Computed mutational series of a minibinder against adenylate cyclase 2

The target is adenylate cyclase 2 from Clostridiaceae; the sequence used may be one domain of it: MKEIEVKVLNIDFDMVKKKLGKLGAKKIKQENQQNYFFSLKEENGYVRIRVIEDLINNRKKITLCIKKIFKLQNVRQNIEHEFEVSDFNECLLFLKELGFKDYKREDKYRESYILEDVLIEFDTWDKSVFPYPYIEIEAPNIEALERITGLLEIPKENITSKGLLEIKRDLGIL

The starting design, a minibinder of 79 residues, is the first reference: ETLLERFRRAAADDFDDDDFDEALEFLLERFGDVEDEEDYEDALFLFELRFGDDAGDSFQFLASLTVEELRELFRQARR

Predicted starting complex, target first:
């Protein structure tokens, strides 16, 4: 069954979070992420170091991920492997010795809630990545999405299925 | 003027001719089969990741294109 994902733009985070609280939603994540992306020069994809500061549990976690993207007969395929590492500096040096020298850093703050099998995430990127905080909603089907957005009283005009690049283009901030 | 000629002009401060040809080859080899907006977003992210902040004008030009315009750019580049 296909998962449905939309973005909610131009909305007061505190208003929506108050409604989530009244509806008994469970807060499952609150974290700062530092993301360090390295180019796979010969393939479509990247290596990422992610430093996670888990603010609910007061823990720090570092992961190393490789993602490869390709198409097989018009079907998008991803290969992804991710695991924890114990030391950021040694991981960075390890990658440098393999020839991964330059990276792009993208920082994000995220809070996540679950309500009735729907995931509601409040994303705030560093301003250099995207200047406007937004909500992502992931639902198992359209009926669940419409029910939850209705309960949260989110105006339909604030909901979009567009990707971030298309949103940036519409806003004239590319 | 073709989309390819416009791209080369837009990228002139980012790349000399040899570096531009390398950047164009990167795009063709990796993203020549772009078909939808998701493919396009991946292409731009990976382009920016590969060529960095020094390719800002090139990125801005590519990001201003529709998916169909990007496909046309690649057709012109293959000729």

All structures and binding effects described here are computational predictions, not measurements.

(1) The mutant D39M/L49F/Q60E is predicted to bind far worse than the starting design, which remains the reference. Asp39 and Leu49 lie on helix 3 and Gln60 on helix 4. In the reference, Asp39 forms salt bridges with target Lys71 and Arg76, Leu49 lies against target Phe37, Phe38 and Ser39, and the Gln60 side chain hydrogen-bonds to the backbone of target Leu174. The mutant has no reliably modelled placement on the target. Methionine cannot replace the charge of Asp39, which may contribute, but the three mutations are not separated.

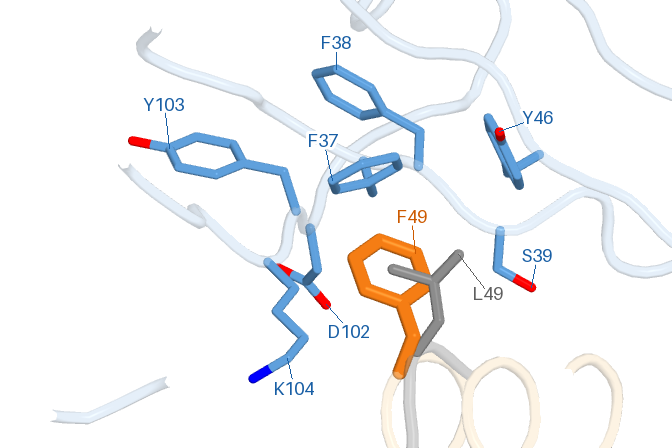
Close-up of L49F laid onto the reference pose, with the old side chain in gray, the new one in orange and target residues, including Phe37, Phe38 and Ser39, in blue. Each close-up shows one of several predicted models, with close polar atoms joined by dashes; the text follows the consensus of the predictions, so the two can differ.

(2) The mutant E35Q shows essentially unchanged computed binding, and the reference stands. Glu35, in the loop before helix 3, forms a salt bridge with target Lys71; Gln35 is neutral and keeps only a marginal contact with that lysine. The loss is probably tolerated because Asp39 of the binder also pairs with Lys71.

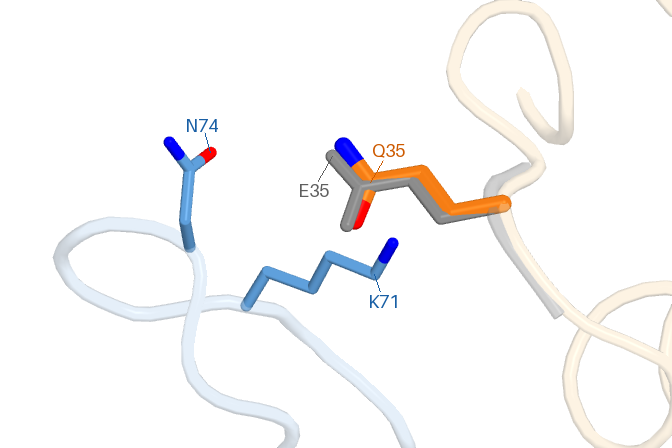
Close-up of E35Q with target Lys71 and Asn74.

(3) The mutant F31V/E41R/L49R is predicted to destabilize the complex strongly, so none of its mutations is kept. In the reference, Phe31 on helix 2 lies against target Asn44, Glu41 on helix 3 against target Gly163 and Leu165, and Leu49 against target Phe37, Phe38 and Ser39. No dependable pose is obtained for the mutant. A charged arginine is a poor match for the two phenylalanines facing position 49, a plausible but unisolated cause.

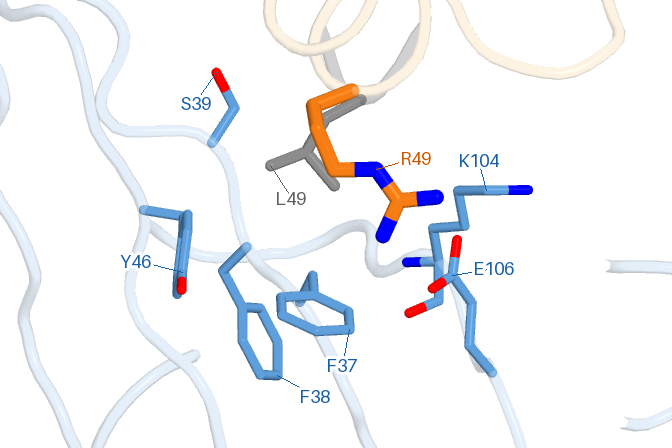
Close-up of L49R laid onto the reference pose, with target residues including Phe37, Phe38 and Ser39.

(4) For the mutant L65W, predicted affinity is about the same as for the reference, which is retained. Residue 65 sits in the loop after helix 4, and its backbone hydrogen bond to target Arg169 persists with tryptophan, as expected of a contact that does not use the side chain. Elsewhere, Arg50 gains packing against target Lys41, while Arg30 loses a backbone hydrogen bond to target Asn44 and Phe31 loses its contact with the same residue.

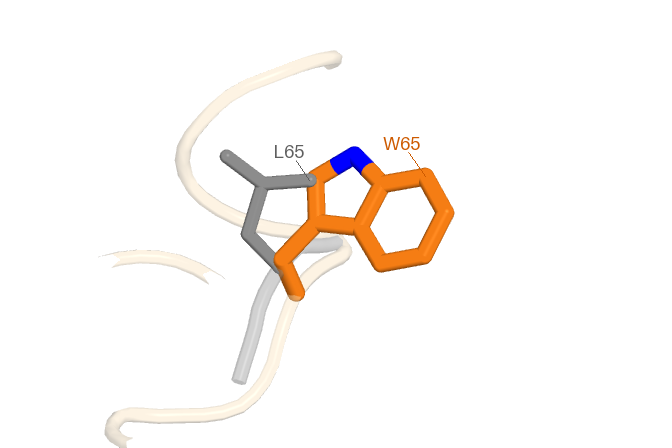
Close-up of L65W, where no target residue is close enough to be drawn.

(5) The mutant E48S is predicted to bind about as well as the reference, which does not change. Glu48, on helix 3, forms a salt bridge with target Lys104; the small, uncharged Ser48 has only a slight contact there. The neighbouring Leu49 gains packing against Lys104 but loses its contact with target Phe38. This partial exchange may be why the lost charge pair costs so little.

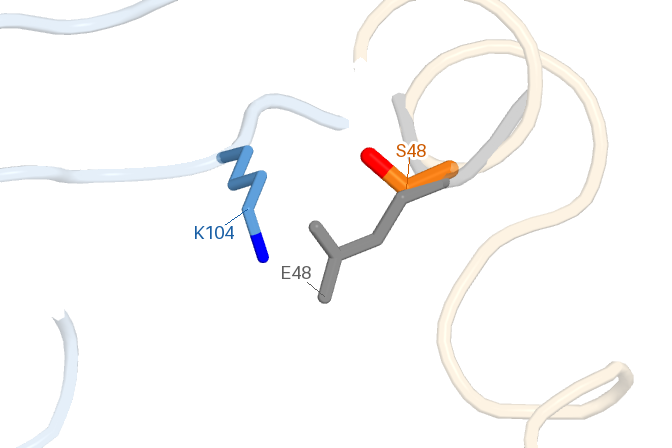
Close-up of E48S with target Lys104.

(6) The mutant L28V/Y40M is predicted to bind better than the reference and replaces it, so both mutations are carried forward. Position 28, on helix 2, has no steady target contact before or after. On helix 3, Tyr40 packs against target Leu165, whereas Met40 makes only light contact with Leu165 and Arg169. The Arg30 side chain gains a hydrogen bond to the backbone of target Glu43, which may help. The mutations are not tested apart.

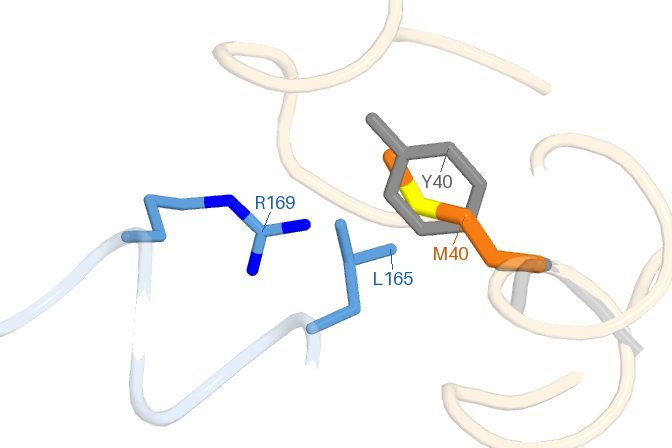
Close-up of Y40M with target Leu165 and Arg169.

(7) The mutant M40W/L49Y, built on the new reference, is predicted to destabilize the complex severely, and the reference is unchanged. Met40 touches target Leu165 and Arg169 lightly; Leu49 is in contact with target Phe37, Phe38 and Ser39. The mutant yields no credible bound arrangement. Both replacements are bulkier and may not fit, though either could be responsible.

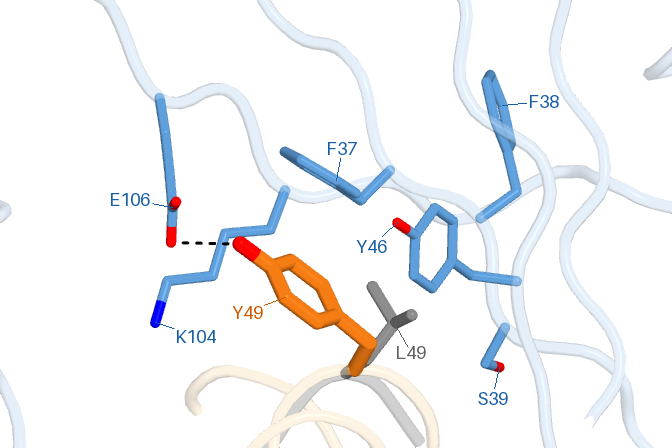
Close-up of L49Y with target residues including Phe37, Phe38 and Ser39.

(8) With E38D/E41M/F45M/L46I, computed binding goes down sharply and the reference is kept. All four positions are on helix 3. Glu38 forms a salt bridge with target Arg76, the Glu41 side chain hydrogen-bonds to the backbone of target Leu164 and Leu165, Phe45 packs against target Phe37 and Tyr46, and Leu46 against target Asn44 and Gly45. None of this can be placed with confidence in the mutant. Methionine cannot make the hydrogen bonds of Glu41, one possible factor among four changes.

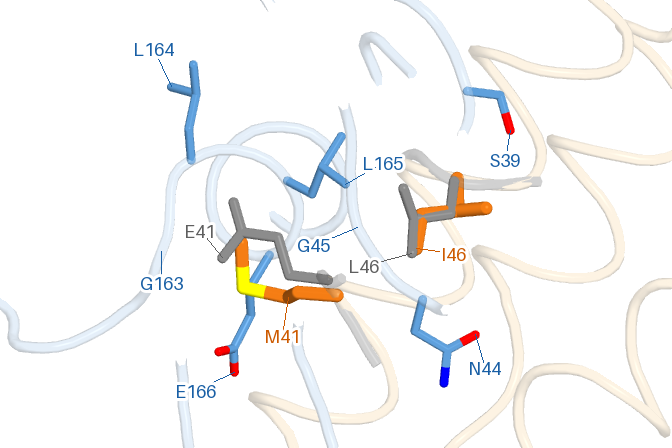
Close-up of E41M and L46I with target residues including Asn44, Gly45, Leu164 and Leu165.

(9) The mutant R30Y/M40D/R50A/Q60W is predicted to bind far worse, leaving the reference in place. Arg30 is the most connected of the four: its side chain hydrogen-bonds to the backbone of target Lys41 and Glu43, and its own backbone to target Asn44. Met40 and Arg50 make only light contacts, with target Leu165 and Arg169 and with target Ser39, respectively. Gln60 contacts target Leu174. The mutant has no reliable pose, and the contacts do not show which mutation matters most.

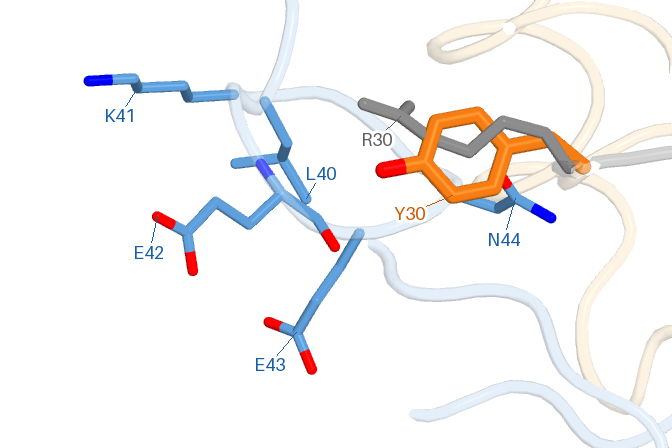
Close-up of R30Y laid onto the reference pose, with target residues Leu40 to Asn44.

(10) The mutant D21E has nearly the same predicted affinity as the reference, and the mutation is not adopted. Residue 21, on helix 2, has no steady target contact in either form. The change also preserves the negative charge, so a small effect is unsurprising.

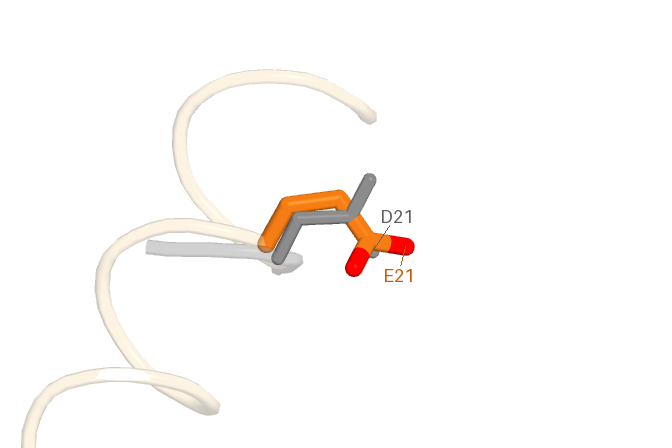
Close-up of D21E, where no target residue is close enough to be drawn.

(11) The mutant R30F/D33K/M40E/S64Y is computed to bind about as well as the reference, which stays. Phe30 keeps packing against target Glu43 and Asn44 but loses the hydrogen bonds of Arg30. Lys33 packs against target Lys71, where Asp33 has a backbone hydrogen bond. Glu40 gains a salt bridge with target Arg169 as Glu37 loses its own, and Tyr64 packs against Arg169 and Leu174. Arg50 gains contact with target Lys41, while Phe31 and Gln60 lose theirs with Asn44 and Leu174. Gains and losses seem to offset each other.

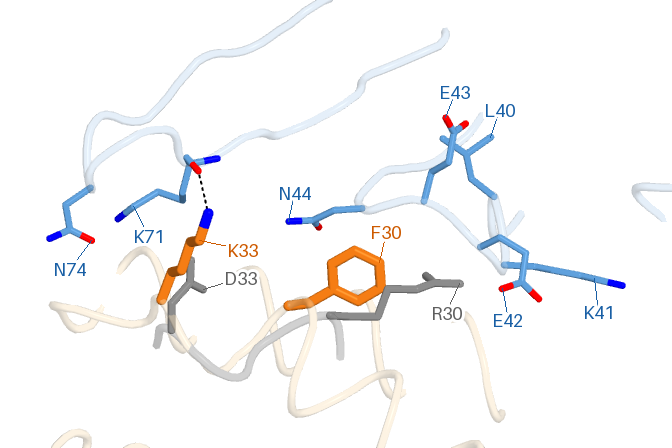
Close-up of R30F and D33K with target residues including Glu43, Asn44 and Lys71.

(12) The mutant F31Y/E37N/E41H/E48Q is predicted to destabilize the complex strongly, and the reference holds. Phe31 contacts target Asn44; Glu37, on helix 3, forms a salt bridge with target Arg169 despite lying near the like-charged target Glu166; Glu41 hydrogen-bonds to the backbone of target Leu164 and Leu165; Glu48 pairs with target Lys104. The mutant has no trustworthy pose. Losing several negative charges at once may contribute, although E48S alone is tolerated, which makes position 48 a less likely sole cause.

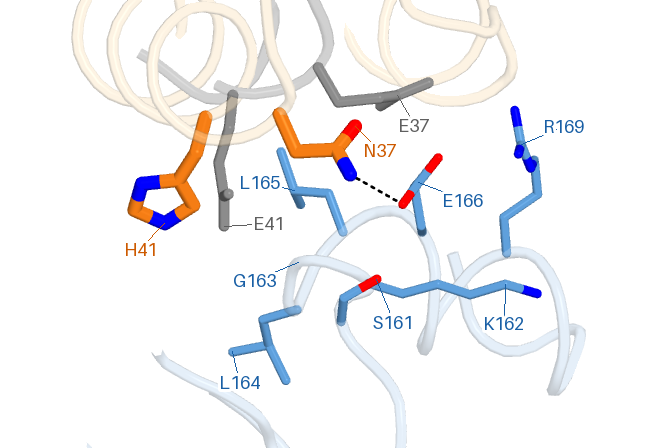
Close-up of E37N and E41H with target residues including Leu164, Leu165, Glu166 and Arg169.

(13) The mutant Q60R is predicted to stabilize the complex and becomes the reference. On helix 4, Gln60 both packs against target Leu174 and hydrogen-bonds to its backbone through the side chain; Arg60 retains only the packing. As a single mutation, Q60R accounts for the predicted gain by itself, but the listed contacts do not explain it.

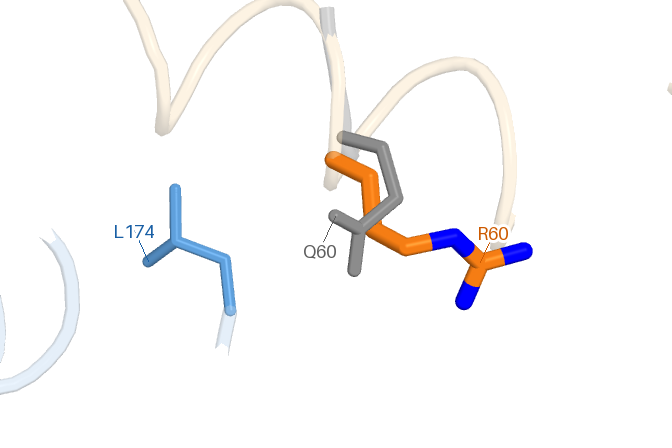
Close-up of Q60R with target Leu174.

(14) The mutant L44V/D57N/R71Q is predicted to bind better still, and all three mutations enter the reference. Position 44, on helix 3, packs against target Leu165 as either leucine or valine, both nonpolar. Positions 57 and 71, on helices 4 and 5, have no steady target contact. The interface therefore gives no clear reason for the improvement.

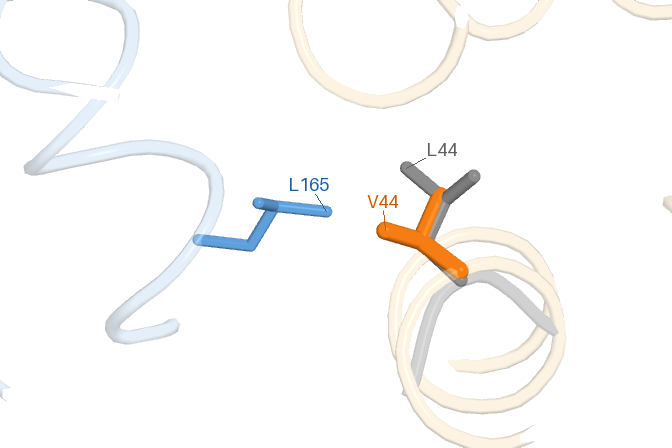
Close-up of L44V with target Leu165.

(15) For D21E/S58T/F59T/T66S, predicted affinity is higher than for the reference, and the four mutations are carried forward. None of these positions, on helix 2, helix 4 and the following loop, steadily contacts the target before or after. The only listed change is a loss, that of Arg30 packing against target Glu42. The contacts leave the gain unexplained; D21E alone has little effect in the earlier background.

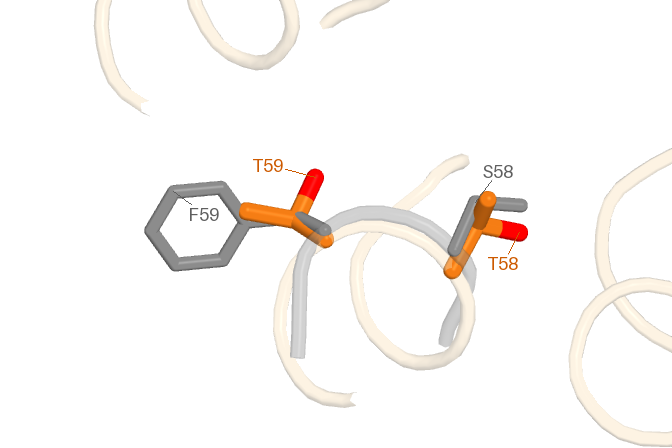
Close-up of S58T and F59T, where no target residue is close enough to be drawn.

(16) The mutant F31A/E35D/A43F/R79Q is predicted to bind better and becomes the reference. Ala31 gives up the contact of Phe31 with target Asn44, while Asp35 keeps the salt bridge with target Lys71, consistent with its retained charge. Positions 43 and 79 have no steady target contact. Elsewhere, Glu41 gains a side-chain hydrogen bond to the backbone of target Leu164, Leu46 packs against target Tyr46 and Arg50 against target Lys41. Arg30 loses packing against target Glu43 and its backbone hydrogen bond to Asn44. The gained contacts may outweigh the lost ones, but no single mutation can be credited.

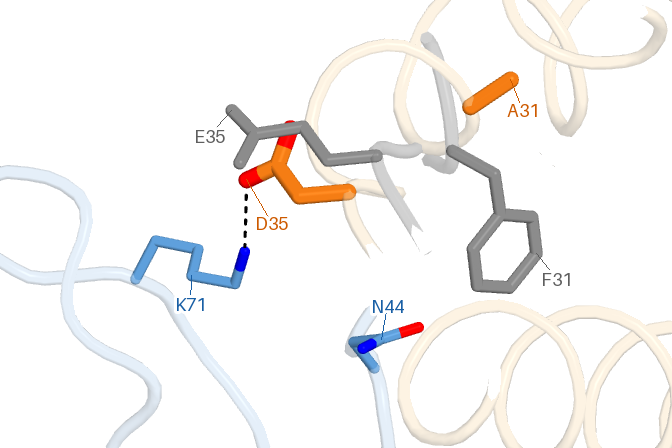
Close-up of F31A and E35D with target Asn44 and Lys71.

(17) The mutant E37Q/D39A/D42N/F45H is predicted to bind far worse, and the reference remains. All four positions are on helix 3. Glu37 pairs with target Arg169, Asp39 with target Lys71 and Arg76, and Asp42 with Arg76 while also packing against target Ile69; Phe45 lies against target Phe37 and Tyr46. No convincing pose survives. Three acids facing basic target residues become neutral together, a likely but unseparated reason.

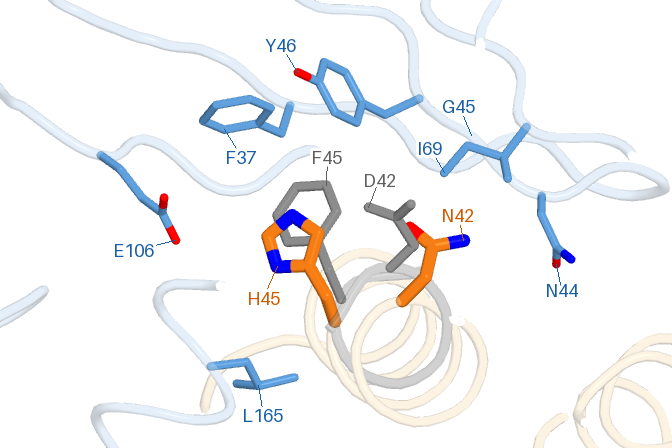
Close-up of D42N and F45H with target residues including Phe37, Tyr46 and Ile69.

The last reference, from mutant 16, is the best design overall and is predicted to bind far better than the starting design: ETLLERFRRAAADDFDDDDFEEALEFLVERAGDVDDEEDMEDFVFLFELRFGDDAGNTTRFLASLSVEELQELFRQARQ

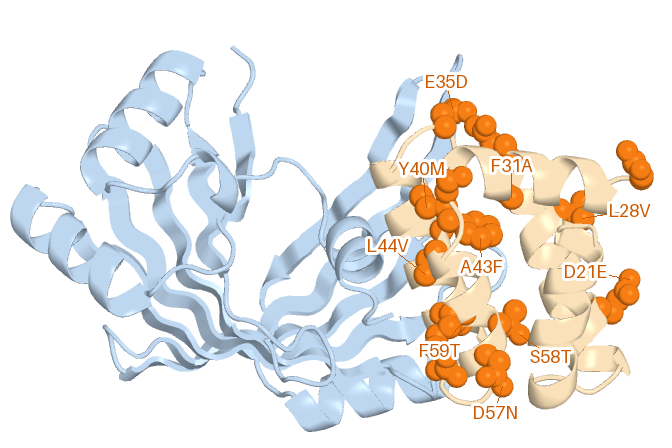
The whole final complex, with the target in pale blue, the binder in pale orange and the side chains that differ from the starting design as orange spheres.

Overall, the predictions favor a binder whose helix 3 presents acids to the basic target residues and nonpolar side chains to the strand around Phe37 and Tyr46. Glu37, Glu38, Asp39 and Asp42 face Arg169, Arg76 and Lys71, and every mutant that alters any of them fails, though always with other mutations present. Charge matters less at positions 35 and 48, where single neutral replacements are tolerated. Glu41 is best kept for its hydrogen bonds to the target backbone: arginine, methionine and histidine all occur in failed combinations.

Leu49, Phe45 and Leu46 form the nonpolar part of the interface. Phenylalanine, tyrosine and arginine at position 49, methionine and histidine at 45, and isoleucine at 46 appear only in failed combinations, so these sites are best left alone, with the individual effects unresolved. Position 44 accepts leucine or valine. Position 40 accepts methionine, and glutamate in one mixed mutant, whereas tryptophan and aspartate occur in failures. Arginine at position 60 is the one clearly isolated improvement. Several other predicted gains include mutations away from the interface, which the contacts cannot explain and which merit separate testing.